Nanobody design against a Desulfurivibrio UPF0033 domain protein

This site asks a binder to cover a greasy helical surface while also accommodating the charged and polar groups around it. The target was a UPF0033 domain-containing protein from Desulfurivibrio, possibly one domain of a longer chain, and the binder was a nanobody (VHH). All structures were computed, and every statement about binding rests on a prediction rather than a measurement.

Target sequence: MSAAATPETIELDILGQVCPACLLVVLKEINQRRQEISDGQTRLLIRTDHRNATVTVTESARKMGYRVEVEKVDTYYQIVVDRH

Starting nanobody: QVQLQESGGGLVQAGGSLRLSCAASGSISSNNVMGWYRQAPGKEREFVAAISDDGMILYADSVKGRFTISRDNAKNTVYLQMNSLKPEDTAVYYCAVWLIGRPVEDYWGQGTQVTVSS

Structure prediction before any mutation:
Amino acid sequence: MSAAATPETIELDILGQVCPACLLVVLKEINQRRQEISDGQTRLLIRTDHRNATVTVTESARKMGYRVEVEKVDTYYQIVVDRH
Amino acid sequence: QVQLQESGGGLVQAGGSLRLSCAASGSISSNNVMGWYRQAPGKEREFVAAISDDGMILYADSVKGRFTISRDNAKNTVYLQMNSLKPEDTAVYYCAVWLIGRPVEDYWGQGTQVTVSS
Repeated sequence: MSAAATPETIELDILGQVCPACLLVVLKEINQRRQEISDGQTRLLIRTDHRNATVTVTESARKMGYRVEVEKVDTYYQIVVDRH
Repeated sequence: QVQLQESGGGLVQAGGSLRLSCAASGSISSNNVMGWYRQAPGKEREFVAAISDDGMILYADSVKGRFTISRDNAKNTVYLQMNSLKPEDTAVYYCAVWLIGRPVEDYWGQGTQVTVSS
């Protein structure tokens, strides 16, 4: 059985949210799902319209040991957080 | 559906202290972040501090060591203890809550004035 073959994507939509308080929202979600992400069962997809959020979330999540990818998609940014 | 009421603002001399409170009422889910922003005349709204329901805390660099955020989950109330106040801290202080759901919802208070004189 391959539990890690297709991780579930959990979306966190923070478009329009004022940063840096949005960082704490994101970190709380990551922390609540710590085991699921570390096991490869879940990846977190975050949408933000703030470039600064992409920097702060990436720095913090990488320090927590996660793989983080950032992509600009149309008019907003996507941040994907999953296991290393 | 969420109402926020700030209190505790006022006039204080530089070096003094104030304690702000913000009580949230209405439909408040347990998974949330509460915090404080401030806005001085002619300036953009500026982050001050935030605290999650499980105790994760973030401060702006400009207030670290002087301000302390805390909360009482039973009362849905967030507090901001402001020590060593400076004239630069003069602003309207706004309380906010982020309800972590899909989507994330934010609610804001009307603000309370803090004025720090020399």

Residues are numbered sequentially along each chain, not by an antibody scheme. The target's helical face presented nonpolar P20, A21, L24, V25 and L27 alongside K28, E29 and Q32. Nearby lay a loop bearing I14, Q17, V18 and C19, preceded by a strand with acidic E11 and D13. Every design mutated the reference, meaning the best nanobody up to that point.

Design 1. D53->E, in CDR2, ranked about level with the starting nanobody. Aspartate had formed a salt bridge with target K28, and glutamate formed it too, suggesting that the flexible lysine could accommodate a longer acid. The reference was unchanged.

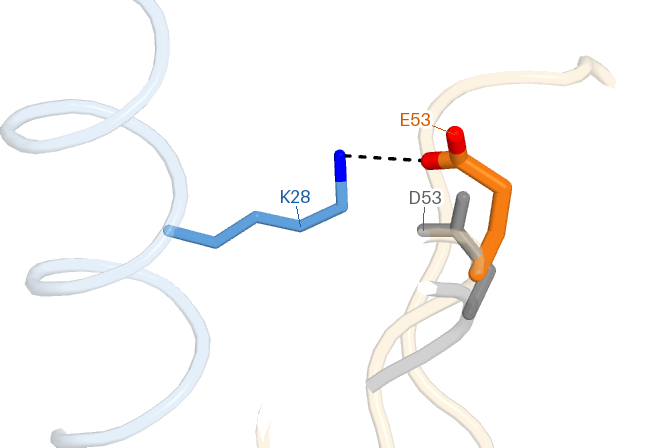
D53->E beside target K28, with the old side chain gray, the new one orange and target residues blue. Throughout, dashed lines are the polar contacts of just the one model drawn; the description keeps to bonds found in a majority of the models.

Design 2. D53->Y was predicted to destabilize the complex and was dropped. Tyrosine replaced the acid that paired with target K28 with a neutral ring, and no reliable binding arrangement emerged. Lost charge, added bulk or both could have been responsible.

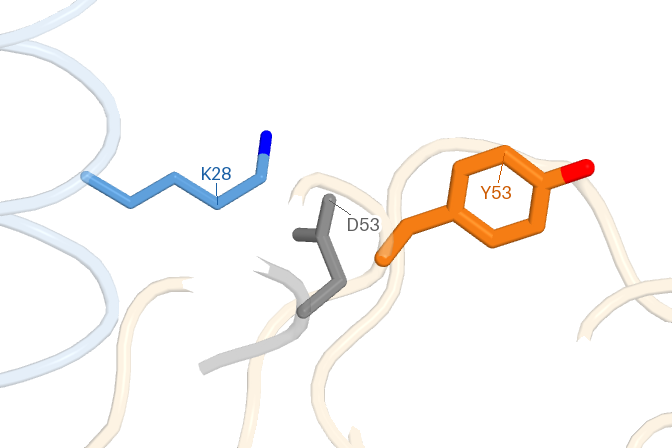
D53->Y with target K28.

Design 3. D53->Q ranked worse than the reference, which stayed in place. The model could not dock this variant with confidence. Glutamine is nearly the shape of the tolerated glutamate but cannot form a salt bridge with target K28, which pointed to charge as the requirement.

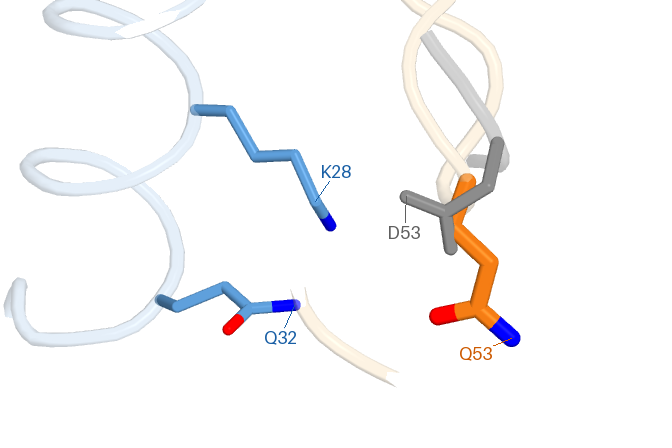
D53->Q with target K28 and Q32.

Design 4. N31->Y + S52->Q was computed to be unfavorable, and neither mutation was kept. In the reference, N31 of CDR1 hydrogen-bonded to target K28, E29 and Q32, while S52 of CDR2 lay against K28. Both replacements were larger and may have crowded that lysine, but the predicted structure was uncertain and their effects could not be separated.

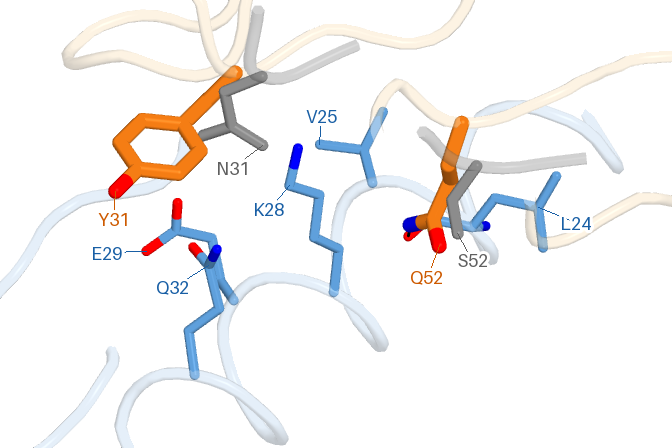
N31->Y + S52->Q with target L24, V25, K28, E29 and Q32.

Design 5. V104->A, in CDR3, made no appreciable difference to the ranking and was not adopted. Valine had rested on target I14 and Q17 and hydrogen-bonded to Q17 through its backbone, whereas alanine only grazed D13 and Q17. Binder N31 and I100 also lost their contacts with target E29, and binder L58 left P20. Why these losses cost so little was unclear.

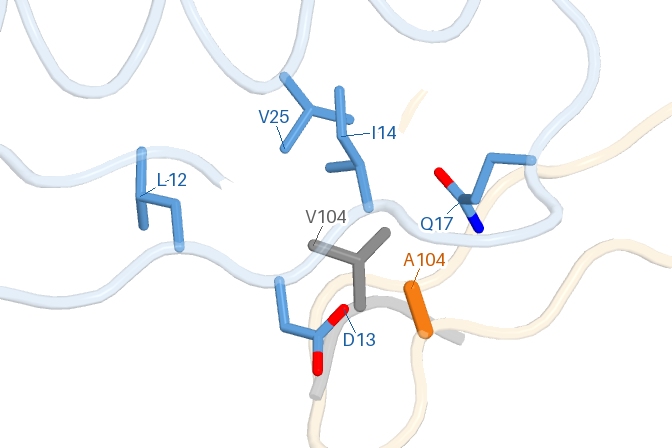
V104->A with target L12, D13, I14, Q17 and V25.

Design 6. S52->N ranked below the reference and was discarded. Serine had fitted against target K28, while asparagine gave no dependable model of the complex. Like glutamine earlier, it added bulk beside the salt bridge of binder D53, where space was probably limited.

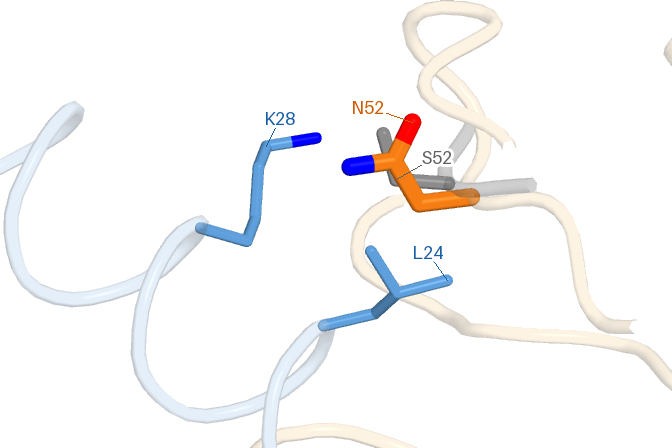
S52->N with target L24 and K28.

Design 7. D54->T + G101->S was predicted to stabilize the complex and became the reference. In CDR2, D54 had only brushed target K28 and N31, and threonine only brushed K28. Position 101 in CDR3 had no persistent target contact as either glycine or serine. The contacts did not explain the gain, and neither mutation could be credited alone.

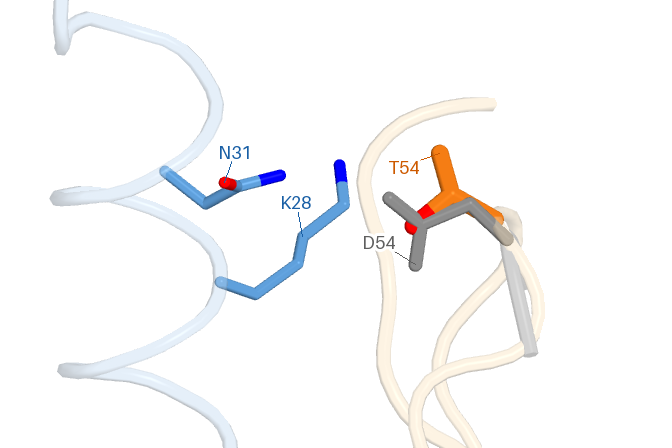
D54->T with target K28 and N31.

Design 8. W98->T, in CDR3, was computed to be strongly unfavorable and was rejected. Tryptophan had hydrogen-bonded to target Q17 while covering A21 and V25, linking the target's loop and helix. Threonine left the binding mode unresolved, presumably because so short a side chain could not span both.

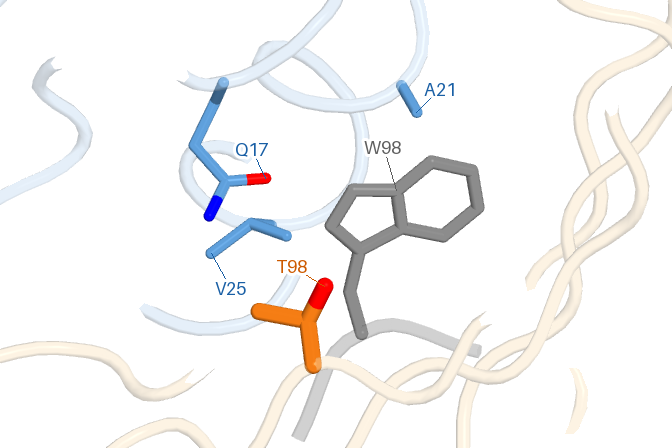
W98->T with target Q17, A21 and V25.

Design 9. With D106->Y in CDR3, the nanobody ranked far worse, so the reference stood. Aspartate had lain against target Q17 and hydrogen-bonded to it, but the tyrosine variant could not be placed reliably. A large ring may not have fitted near a glutamine already engaged by binder W98 and V104.

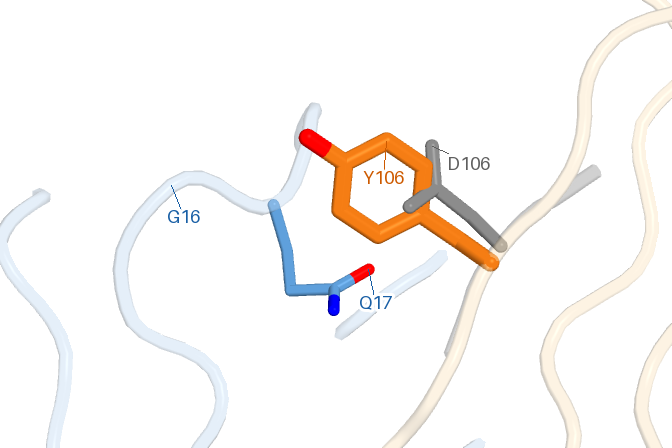
D106->Y with target G16 and Q17.

Design 10. D53->Q, now made alongside T54 and S101, was predicted to destabilize the complex severely and was not retained. The acid that paired with target K28 was gone, and again no trustworthy structure resulted. With position 54 already neutral, the lysine had no acid at either position, which may explain the larger penalty.

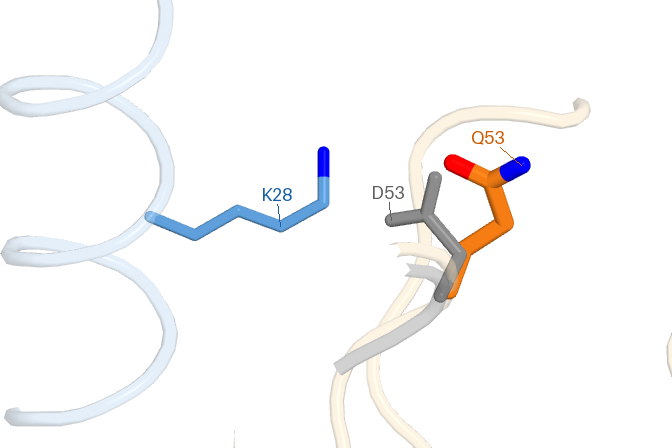
D53->Q with target K28.

Design 11. E105->K, in CDR3, ranked better and took over as the reference. Neither glutamate nor lysine made a lasting contact with the target, so no direct interaction accounted for the gain. The charge reversal may have suited the target's acidic strand at a distance, or influenced the shape of CDR3.

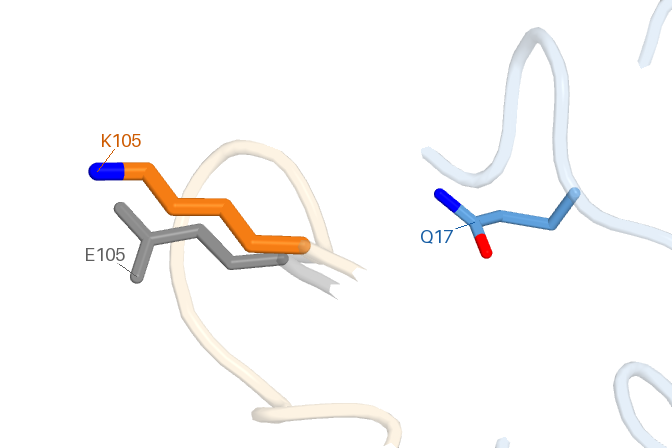
E105->K with target Q17.

Design 12. K105->Y was computed to be unfavorable, and lysine stayed. Lysine had no stable target partner, and tyrosine made only a glancing contact with target Q17. That lysine outranked both an acid and a neutral ring was consistent with a benefit from positive charge here.

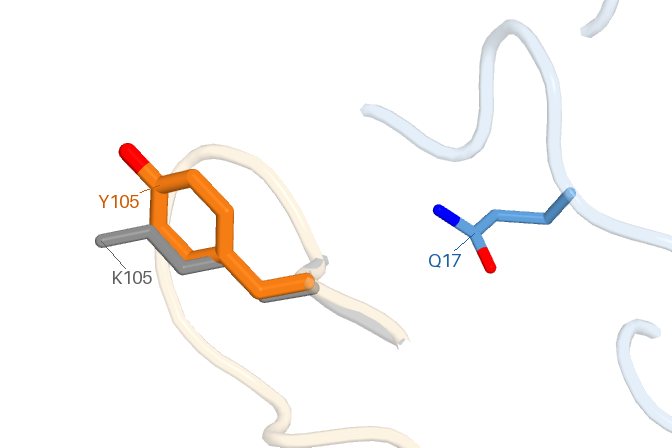
K105->Y with target Q17.

Design 13. I51->V + I100->V ranked far below the reference and was set aside. Position 51 in CDR2 scarcely reached target L24 with either side chain. In CDR3, I100 had lain across target V25, K28 and E29, and valine kept V25 and E29 but lost K28. Framework Y37 gained a hydrogen bond to the backbone of target V18. Poorer coverage of the lysine was a plausible cause, though neither mutation was tried alone.

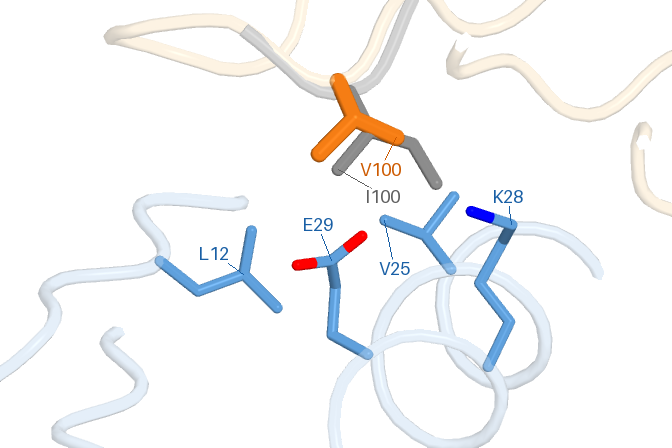
I100->V with target L12, V25, K28 and E29.

Design 14. P103->R, in CDR3, was computed to be favorable and was carried forward. Arginine lay against target D13, as proline had, and the main changes fell on its neighbor. Binder R102 now packed against target E11 and formed a salt bridge with it, made a backbone-to-backbone hydrogen bond with D13, and was no longer near the like-charged target R33. Framework W108 lost its contact with target V18. Removing the rigid proline may have let CDR3 settle along the acidic strand.

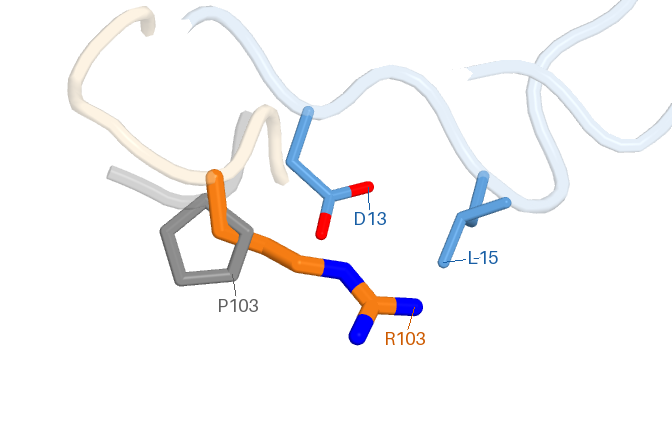
P103->R with target D13 and L15.

Design 15. For N31->W in CDR1, the prediction was a large destabilization, and asparagine was retained. Its compact amide had hydrogen-bonded to target K28 and E29, whereas tryptophan yielded no convincing complex. An amide can both accept from lysine and donate to glutamate, a role that a bulky aromatic, like the earlier tyrosine, probably filled poorly.

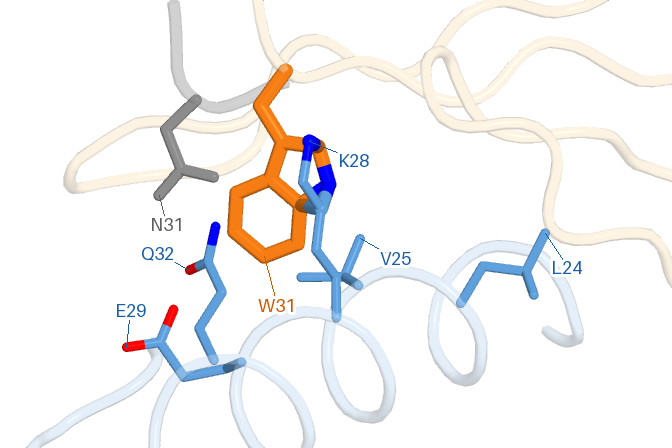
N31->W with target L24, V25, K28, E29 and Q32.

Design 16. L58->F, in CDR2, left the ranking essentially unchanged, and the reference kept leucine. Leucine had rested on target P20, and phenylalanine reached L23 and L24 as well. This nonpolar patch evidently had room for a ring, but wider coverage brought no predicted gain.

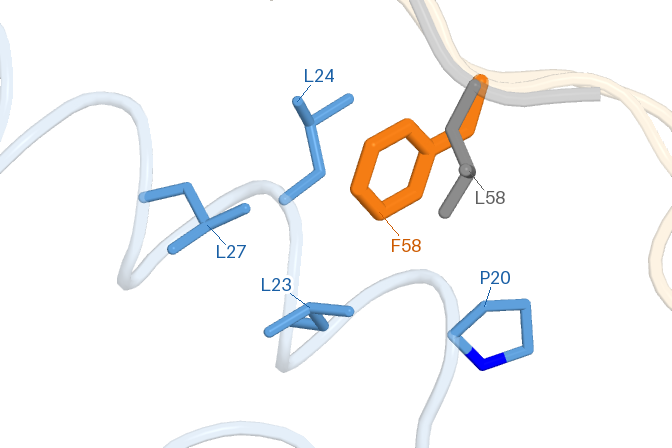
L58->F with target P20, L23, L24 and L27.

Design 17. V33->S + M56->Y ranked much worse and went no further. V33 of CDR1 had covered target L24 and V25, while M56 of CDR2 lay along target L27, K28 and N31. The double mutant could not be modelled with confidence. Serine may have left a polar gap over the greasy helix, or tyrosine may have been too rigid to replace methionine; the pair did not reveal which.

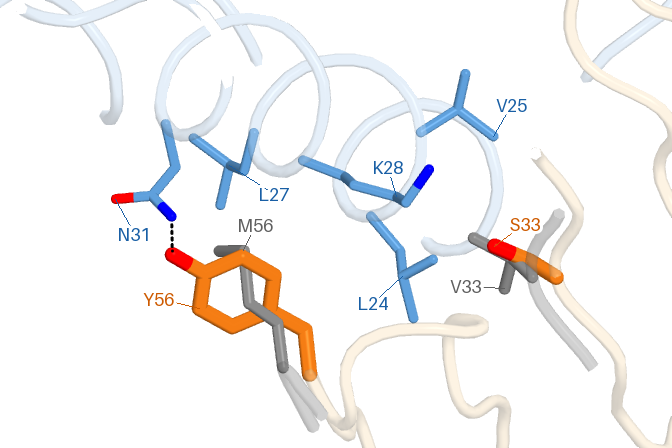
V33->S + M56->Y with target L24, V25, L27, K28 and N31.

Design 18. D53->W was computed to be highly unfavorable, so aspartate remained. Tryptophan could not reproduce the salt bridge with target K28, and the nanobody's placement became uncertain. Every neutral replacement here had ranked worse whatever its size, supporting the inference that the negative charge mattered.

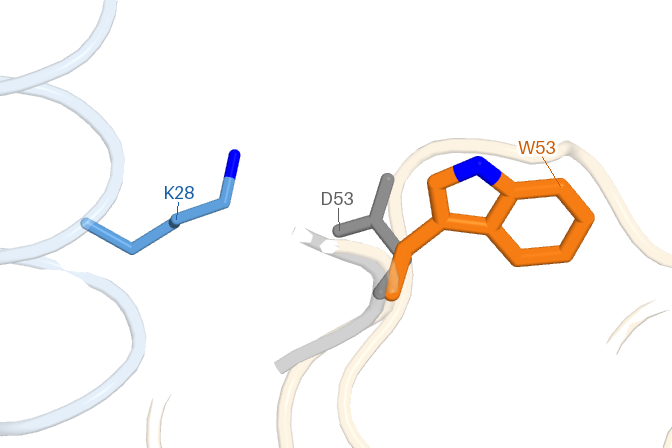
D53->W with target K28.

Design 19. D106->S, in CDR3, was predicted to stabilize the complex and became the reference. Serine kept the hydrogen bond to target Q17 without aspartate's packing against it, and binder W98 now packed on Q17. Framework Y37 gained a hydrogen bond to the backbone of target A21, W108 returned to target V18, and binder R102 was no longer close to target R47. Together with the tyrosine result, this suggested that the position needed a small polar group but not a charge.

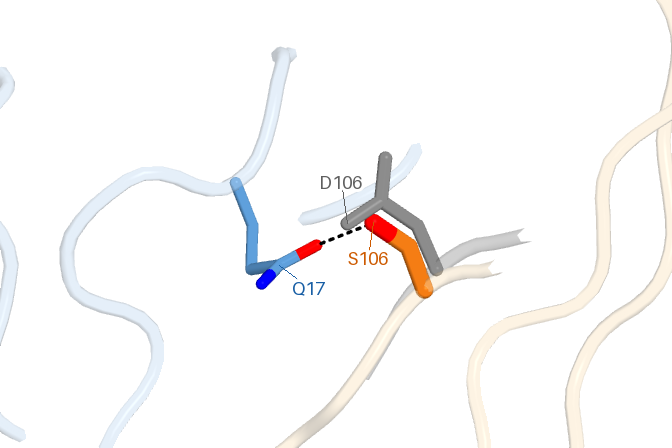
D106->S with target Q17.

Design 19 was the best overall, carrying D54->T + G101->S + P103->R + E105->K + D106->S. It ranked far better than the starting nanobody, and its interface was predicted with confidence.

Final nanobody: QVQLQESGGGLVQAGGSLRLSCAASGSISSNNVMGWYRQAPGKEREFVAAISDTGMILYADSVKGRFTISRDNAKNTVYLQMNSLKPEDTAVYYCAVWLISRRVKSYWGQGTQVTVSS

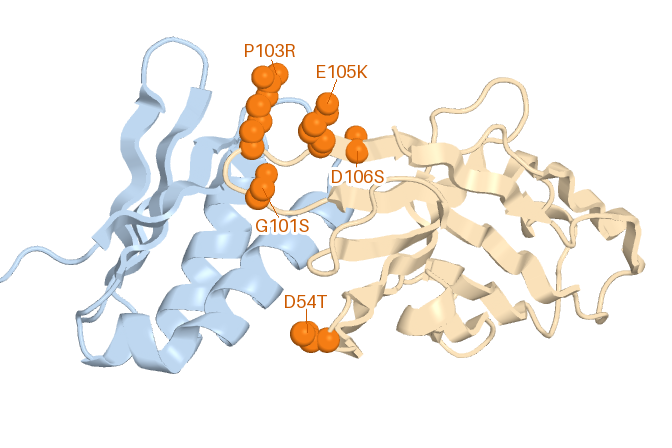
The final complex, with the target pale blue, the binder pale orange and side chains that differ from the start as orange spheres.

On the target's helix, the predictions favored surrounding K28 with an acid at binder position 53, a small residue at 52 and a compact amide at 31 that also reached E29. The nonpolar face was covered by binder V33, M56 and I100, with F47 and either leucine or phenylalanine at 58 over target P20. Binder W98 bridged the helix and Q17, while framework Y37, never varied, hydrogen-bonded to the target's backbone.

Along the target's loop and strand, the predictions favored a small hydrogen-bonding side chain at 106 and a more positive CDR3, with arginine at 103, lysine at 105 and R102 paired with target E11. Position 104 tolerated alanine. They disfavored neutral residues at 53, enlargement at 52, a small side chain at 98 and aromatics at 31, 105 or 106. Shortening I100 and replacing V33 or M56 also looked risky, although those mutations were only tried in pairs.